# A nanobody against a Bacillales glyoxalase-family protein

The target is glyoxalase/bleomycin resistance protein/dioxygenase from Bacillales.

Target sequence: MPKLCVISIYVSDLELAKQFYCGKLGFEVSREYDANTVSLKHEDIPIVLYQVEQPTRADYPQQAQVVLGLETDNLAGTIAELAAQGIEAIYDSPQPCPPGAYNAFRDPFGNVIELLEFSKKLSGQ

Starting nanobody, numbered sequentially along the chain: DVQLVESGGGSVQAGGSLRLSCAASGRISSIYFMAWFRQAPGKEREFVVAIYWKDGGASYADSVKGRFTISVDNAKDTVYLQMNSLKPEDTAVYYCAALVKDEETGKKSIYWGLGTQVTVSS

Backbone model:
């Protein structure tokens, strides 16, 4: 079975994408391969920003698409930090998902990223 | 259109307690959660706690869990942060924040208070 090795995010403006993913979300550039391709450091799976002509028009969540999920230790805190950067959460409140909760936001190109907080065991752990 | 005023900051010895207040005014019917952040000198602002306005669900940063408690008084449009077992590393300016959704447009905005100083001496 092939192994997951990379996540590619297609963007329509690579410099704006770097401002968003690095400047606002705190990713670090790993390598600039060419004018259309930059990789970001990520502990487990590298993330690549790849420049194309057009942003996506996929309608989240009504249209089928692959959605990147990022884990957060504190969903409310991450949503508040994103709001301080001018990034709106898609949902007004945490959405349930086993075993936890999620929300989502859009990059400037229409790509959706989900933020997930998994339920912790009882506080005595 | 929302104004936030923090109060209750001050100086306390390690192990002591303080209670912060954040009074909201203006178009407060559209607040969907409130949060506290803090910033120590030379450090970036960090999340402390948030509470969802409708159901009172609260979420705490690990560094304060078990020591800090957030609550809401809807009659006074005020959020309280009870801070117990204070440590020198809790020394910071504490900022109140409110996330507001305009029910007509759906636009979400964040509003900040001016902050209140908390100093914990060893």
């Amino acid at each position: 079975m092939p192994k997951l090795c990379v996540i590619s995010i297609y963007v329509s403006d690579l410099e704006l994408a770097k401002q968003f993913y690095c400047g606002k979300l705190g990713f670090e550039v790993s390598r600039e391969y060419d004018a259309n391709t930059v990789s970001l450091k990520h502990e487990d799976i590298p993330i690549v920003l790849y420049q194309v002509e057009q942003p996506t028009r996929a309608d989240y969540p009504q249209q089928a698409q692959v959605v990147l999920g990022l884990e957060t230790d504190n969903l409310a805190g991450t949503i508040a930090e994103l709001a301080a950067q001018g990034i709106e959460a898609i949902y007004d409140s945490p959405q349930p998902c086993p075993p936890g909760a999620y929300n989502a936001f859009r990059d400037p190109f229409g790509n959706v990223i989900e933020l997930l907080e998994f339920s912790k065991k009882l506080s005595g752990q | 259109d929302v104004q936030l005023v923090e109060s209750g900051g001050g100086s306390v010895q390690a192990g002591g307690s303080l209670r912060l207040s954040c009074a909201a005014s203006g178009r407060i019917s559209s607040i969907y959660f409130m949060a506290w952040f803090r910033q120590a000198p030379g450090k970036e602002r960090e999340f402390v706690v948030a509470i969802y306005w409708k159901d009172g669900g609260a979420s705490y940063a690990d560094s304060v869990k078990g020591r800090f408690t957030i609550s809401v008084d809807n009659a006074k449009d005020t959020v309280y942060l009870q801070m117990n077992s204070l440590k020198p590393e809790d020394t910071a300016v504490y900022y109140c924040a409110a996330l507001v959704k305009d029910e007509e447009t759906g636009k979400k905005s964040i509003y900040w208070g001016l902050g209140t100083q908390v100093t914990v001496s060893s």

Every structure and binding outcome here is a computed prediction, with nothing measured in the laboratory.

## The CDRs against the target's helix and loops

Round 1. Is the K108→N + I110→M variant predicted to bind the target worse than the starting design?

Result: Yes, far worse. In the binder's CDR3, K108 hydrogen-bonds with target loop residues E88 and A89 and forms a salt bridge with target D92. Binder I110 rests on A83 and A84 of the target helix. The variant has no reliable placement, so its contacts are unknown. Short, neutral asparagine cannot keep the salt bridge, though the more flexible methionine may also cost something.

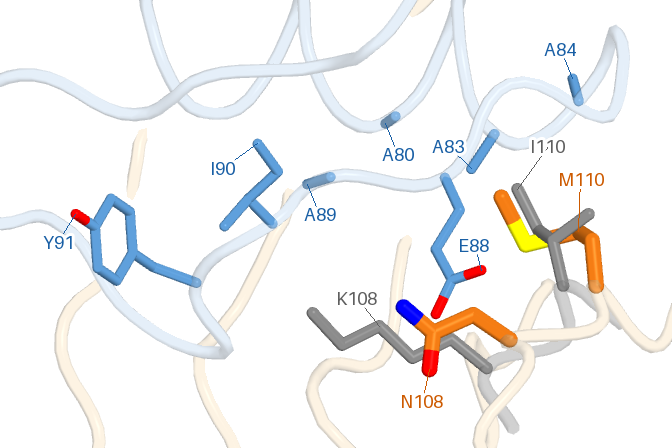
K108→N + I110→M near target A83, A84, E88 and A89, with old side chains in gray, new ones in orange and target residues in blue. In every panel, a dashed line is a polar contact in that particular model; the description keeps to bonds found in a majority of the models.

Round 2. How would you classify the predicted effect of F33→W + Y52→F on affinity: enhancing, neutral or detrimental?

Result: Strongly detrimental. Binder F33, in CDR1, lies against target A80, and binder Y52, in CDR2, against target P94. Both stay aromatic, yet no convincing complex emerges. Tryptophan may be too bulky beside the helix, or the tyrosine hydroxyl may matter.

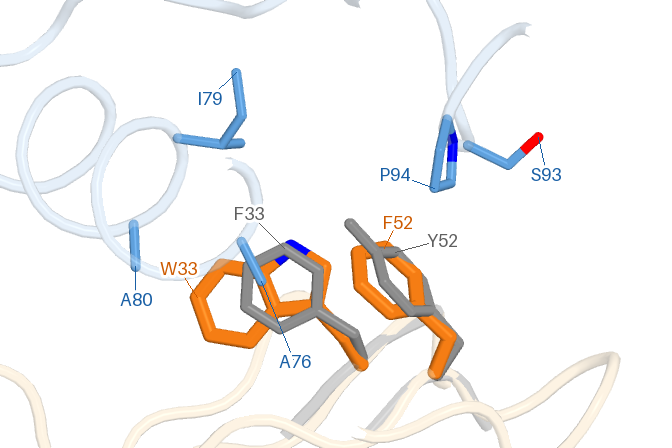
F33→W + Y52→F laid onto the earlier pose, beside target A76, I79, A80 and P94.

Round 3. Would the S59→P + I110→L variant be expected to bind less well than the current lead, still the starting design?

Result: Yes, much less well. Binder S59, in CDR2, hydrogen-bonds to target N74, while binder I110 covers target A83 and A84. Where the variant sits is uncertain. Proline removes a hydroxyl and constrains the backbone, making it a plausible culprit, but its effect is not separated from leucine's.

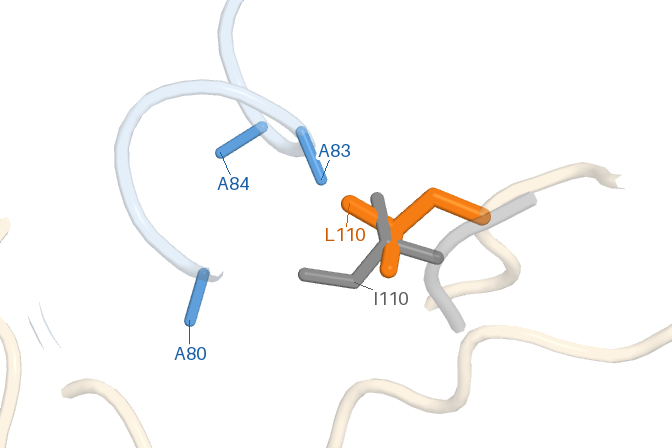
I110→L beside target A80, A83 and A84.

Round 4. Is F33→Y + G106→L going to weaken predicted binding?

Result: Yes, greatly. Binder F33 meets the methyl group of target A80, whereas binder G106, in CDR3, only grazes target E88. The variant gives no dependable contacts to inspect. A new hydroxyl may be poorly accommodated on a nonpolar surface, and replacing glycine may restrict the shapes CDR3 can adopt.

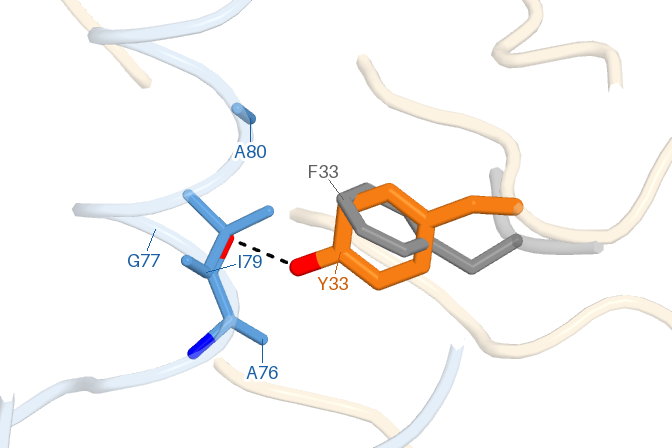
F33→Y beside target A76, G77, I79 and A80.

Round 5. Is the effect of F33→L + K108→R on computed affinity enhancing, neutral or detrimental?

Result: Enhancing, and this variant becomes the current lead. Where binder F33 meets only target A80, L33 also reaches target A76 and I79. Binder R108 lies along target E88, A89, Y91 and D92 and hydrogen-bonds to the target backbone at A89 and I90, although lysine's salt bridge and backbone bond to E88 are gone. Elsewhere, binder framework residue F47 gains target A80 and E81, and binder A50 gains target A76.

The smaller leucine may let the helix settle closer, while arginine's broad guanidinium group suits backbone carbonyls. The credit belongs to the pair.

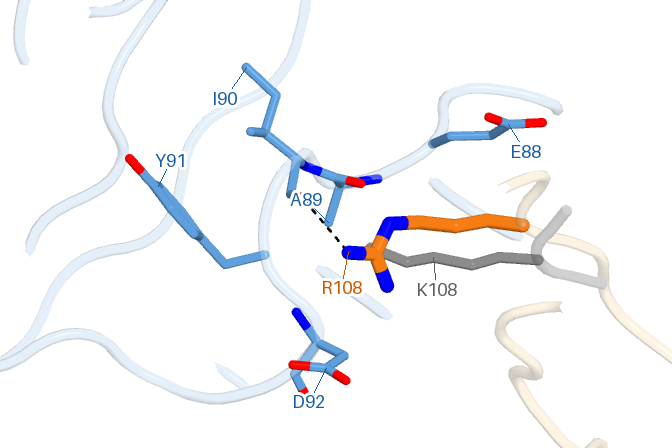
K108→R beside target E88, A89, I90, Y91 and D92.

## CDR3 and the target loop from E88 to D92

Round 6. Would R108→S + I110→L be predicted to bind less well than the current lead?

Result: Yes, less well. Binder S108 touches only target E88, losing arginine's other packing and its bonds to the target backbone. Binder L110 still covers target A83 and A84, as isoleucine does. This suggests that serine's short reach is the main cost.

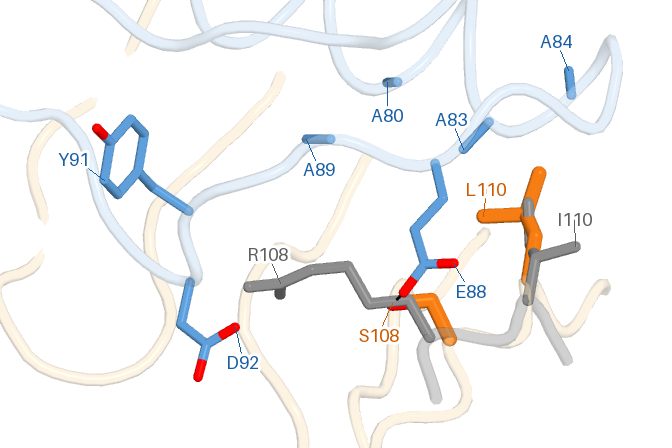
R108→S + I110→L near target A83, A84, E88, A89, Y91 and D92.

Round 7. Is the K101→H + R108→H variant expected to bind worse?

Result: No, about equally, and the current lead stays. In that lead, CDR3 residue K101 simply rests against target D92, and H101 adds a hydrogen bond to it. Binder H108 packs less widely than arginine, keeping target E88, but bonds to the target backbone at A89 and Y91. Histidine may preserve enough hydrogen bonding, or a gain at one position may offset a loss at the other.

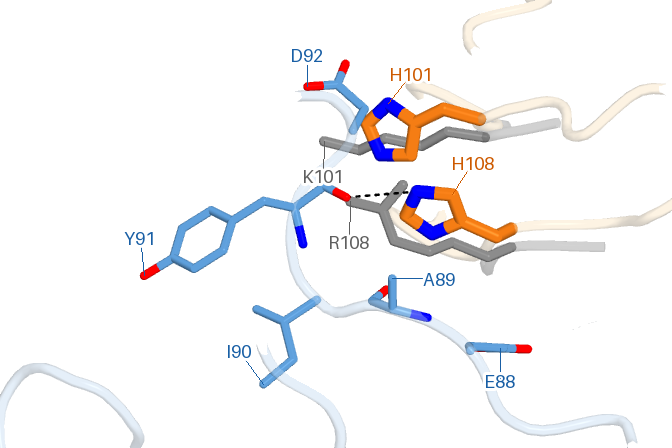
K101→H + R108→H beside target E88, A89, I90, Y91 and D92.

Round 8. Classify the modelled effect of R108→F + I110→V on affinity: enhancing, neutral or detrimental?

Result: Detrimental, by a wide margin. No trustworthy binding arrangement appears. Phenylalanine's side chain cannot donate the hydrogen bonds that binder R108 makes to target A89 and I90, and valine offers less surface than binder I110 to target A83 and A84. Either loss could contribute.

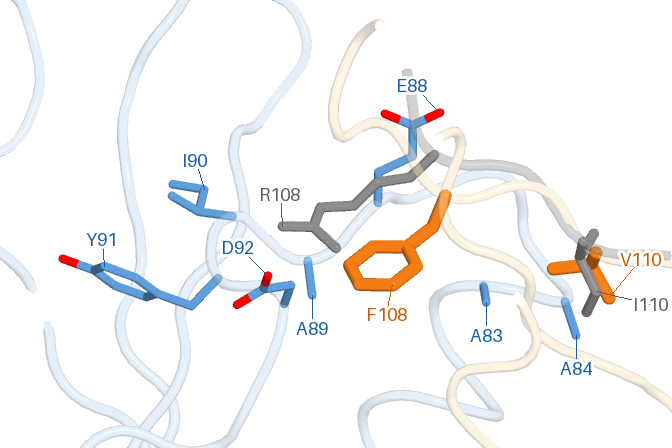
R108→F + I110→V near target A83, A84 and the loop from E88 to D92.

## The nonpolar patch around target A76 and I79, and its edges

Round 9. Would the L33→V + Y52→I variant bind less well than the current lead in the prediction?

Result: Yes, far less well. In the lead, binder L33 covers target A76, I79 and A80, and binder Y52 spans target A76 and P94. The variant docks differently, with both V33 and I52 against target A84. These smaller, β-branched side chains may fill the original site too poorly to hold the nanobody there.

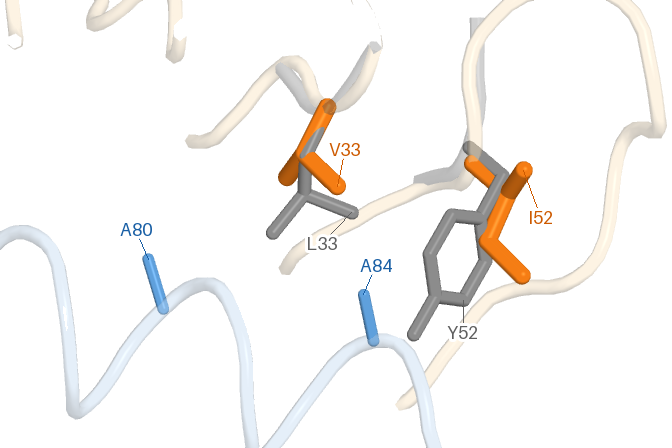
L33→V + Y52→I near target A80 and A84, with the old binder laid onto the new pose.

Round 10. Is the L33→Y + R108→Y variant predicted to bind worse?

Result: Yes, much worse. Its position on the target is unresolved. Tyrosine replaces both binder L33 on the nonpolar helix face and binder R108 along the acidic loop, bringing bulk to the first and removing positive charge from the second. The outcome echoes round 4, although binder Y33 has a companion mutation both times.

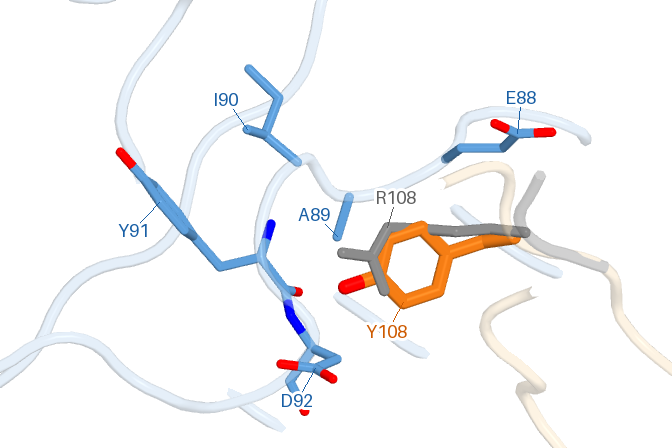
R108→Y laid onto the earlier pose, beside the target loop from E88 to D92.

Round 11. Is Y52→K + L99→K + R108→P enhancing, neutral or detrimental for predicted affinity?

Result: Severely detrimental. Binder L99, in CDR3, sits against target I79 and A83, and binder Y52 against target A76 and P94. Lysines would bring charge to these nonpolar spots, while proline cannot supply binder R108's hydrogen bonds. With no credible complex, any of these could be responsible.

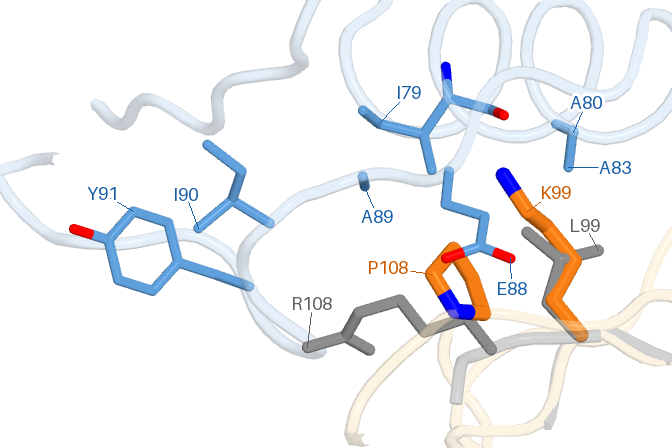
L99→K + R108→P laid onto the earlier pose, near target I79, A83, E88, A89 and I90.

Round 12. Would you expect L33→N + Y52→K to bind less well than the current lead?

Result: Yes, predicted binding falls sharply. An amide and a charged amine replace the binder side chains that cover target A76, I79, A80 and P94, and the variant finds no clear seat. Burying them would probably mean shedding water with few polar partners in return.

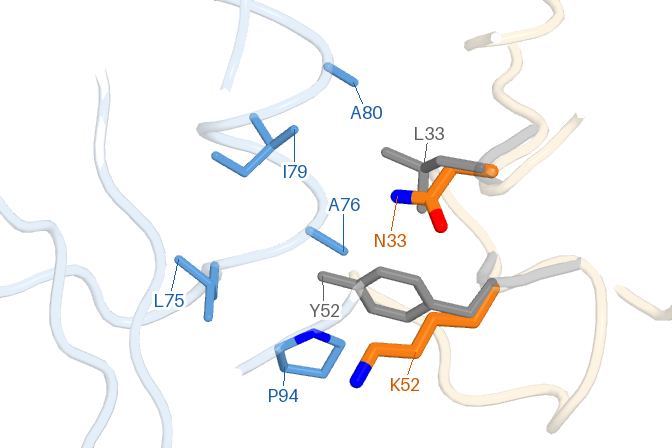
L33→N + Y52→K laid onto the earlier pose, beside target A76, I79, A80 and P94.

Round 13. Is Y52→V + L99→D going to make computed binding worse?

Result: Yes, far worse. The new contacts cannot be read with confidence. Valine may be too short to span target A76 and P94 as binder Y52 does, and aspartate would put a carboxylate where binder L99 meets target I79 and A83.

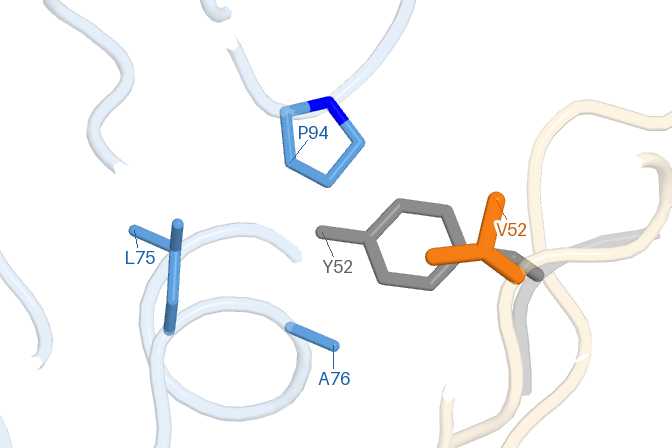
Y52→V beside target L75, A76 and P94.

Round 14. How does Y32→V + A50→S rate for predicted affinity: enhancing, neutral or detrimental?

Result: Strongly detrimental. Binder Y32, in CDR1, leans on target D92, and binder A50, in CDR2, on target A76. The variant cannot be placed reliably. Valine may fall short of the loop, and even serine's small hydroxyl may disturb a close fit between alanines.

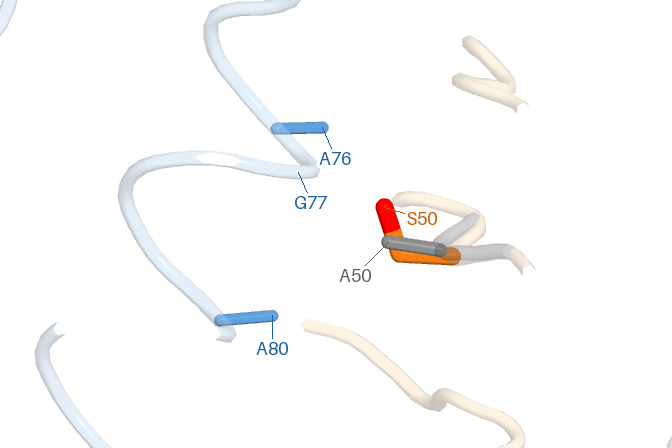
A50→S laid onto the earlier pose, beside target A76, G77 and A80.

Round 15. Would the L33→I + Y52→W variant be predicted to bind less well than the current lead?

Result: No, about as well, so the lead is unchanged. Binder I33 keeps target A76 and I79 but loses A80. Binder W52 keeps target A76 and P94 and adds L75, I79 and S93. The wider ring may compensate for the lost contact. Because isoleucine is β-branched too, branching at binder position 33 is unlikely to explain round 9 by itself.

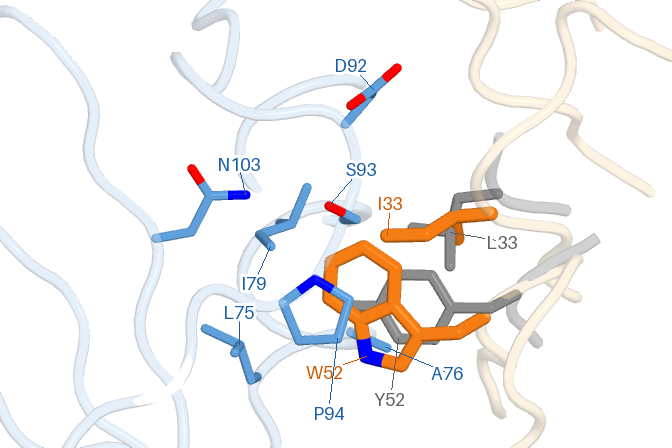
L33→I + Y52→W near target L75, A76, I79, S93 and P94.

## Target D92 and the outskirts of the interface

Round 16. Is the M34→V + K101→R variant expected to bind worse?

Result: No, better, and it becomes the current lead. Binder R101 keeps lysine's packing against target D92 and adds a salt bridge, an interaction well suited to guanidinium and carboxylate. Binder position 34, in CDR1, has no lasting target contact before or after. The salt bridge is the visible explanation, but valine could help by adjusting the nanobody's own packing.

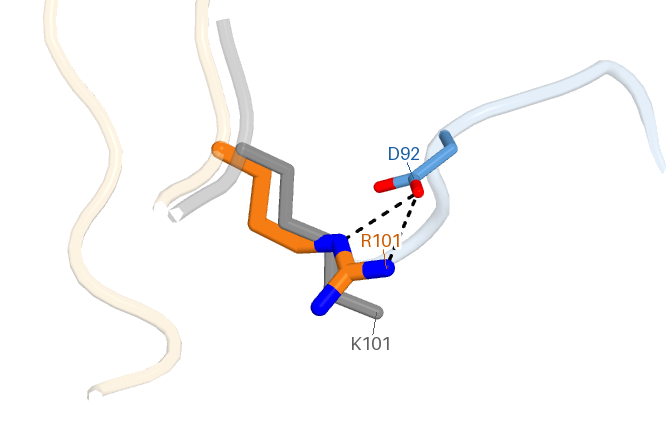
K101→R beside target D92.

Round 17. Classify the computed effect of G57→E + V100→T + E104→V on affinity: enhancing, neutral or detrimental?

Result: Enhancing, and all three mutations join the current lead. Binder position 57 is in CDR2, and 100 and 104 are in CDR3. None touches the target consistently in either design, so the contacts do not explain the gain.

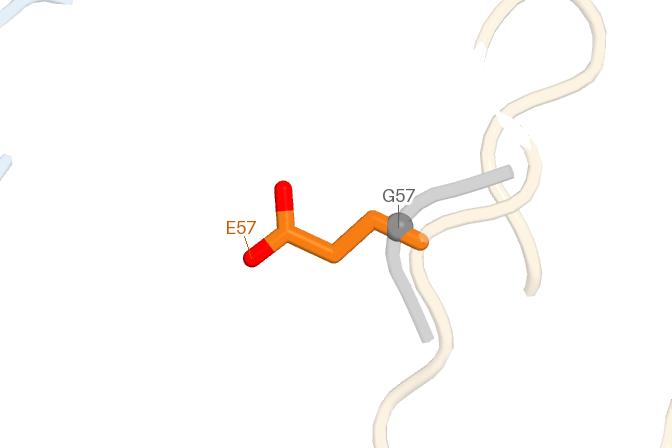
G57→E, with no target residue close enough to be drawn.

Round 18. Would D55→T + K107→R be predicted to bind less well than the current lead?

Result: No, about as well, and the mutations are not kept. Neither binder position 55, in CDR2, nor 107, in CDR3, holds a steady target contact before or after. Binder R108 picks up packing against target Y91, without a clear benefit.

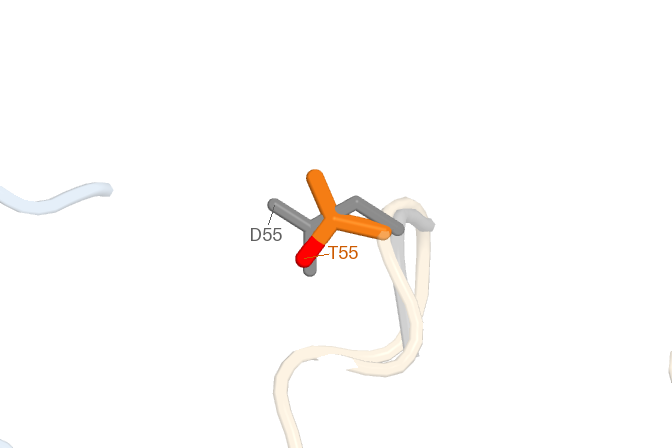
D55→T, with no target residue near enough to appear.

## The interface as a whole

The best design comes from round 17 and is predicted to bind far better than the start. It carries F33→L + M34→V + G57→E + V100→T + K101→R + E104→V + K108→R.

Final sequence: DVQLVESGGGSVQAGGSLRLSCAASGRISSIYLVAWFRQAPGKEREFVVAIYWKDGEASYADSVKGRFTISVDNAKDTVYLQMNSLKPEDTAVYYCAALTRDEVTGKRSIYWGLGTQVTVSS

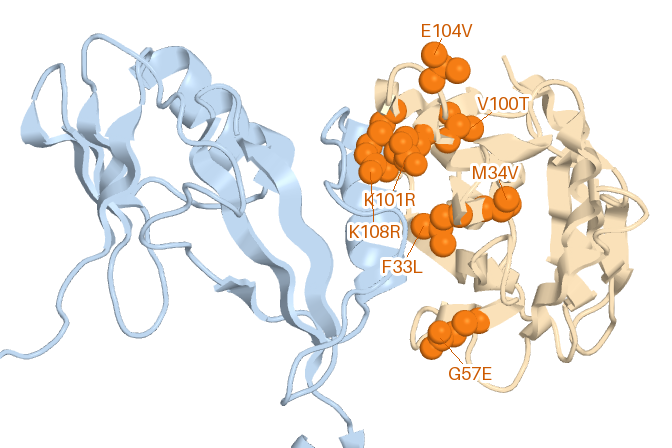
The final complex, with the target in pale blue, the binder in pale orange and side chains that differ from the start as orange spheres.

What does this target want from a binder? Along its alanine-rich helix, the predictions favor nonpolar cover. Binder framework residues F37 and F47 lie over target A80 and E81, binder L99 and I110 meet target A83, and binder W112 meets target A84. Target A76 takes the binder's small A50 and its aromatic Y52, which also reaches target P94. Nearby, binder Y60 makes a backbone hydrogen bond with target N74. Leucine is the favored choice at binder position 33, although it is not among the final model's steady contacts, and isoleucine there paired with tryptophan at 52 does about as well.

Along the acidic loop, the predictions favor long hydrogen-bond donors. In the final design, binder R101 and R108 both form salt bridges with target D92, binder Y32 rests against that same aspartate, and R108 bonds to the target backbone at A89 and I90. Histidines at binder 101 and 108 roughly match lysine and arginine, so hydrogen bonding may matter as much as charge.

The predictions disfavor variants with short polar residues, proline, phenylalanine or tyrosine at binder position 108, with charged or smaller aliphatic residues at 52, or with charge at 99. The same holds for tryptophan, tyrosine, asparagine or valine at 33. Each of these mutations comes with at least one other, so they are best treated as likely liabilities whose individual costs are unknown.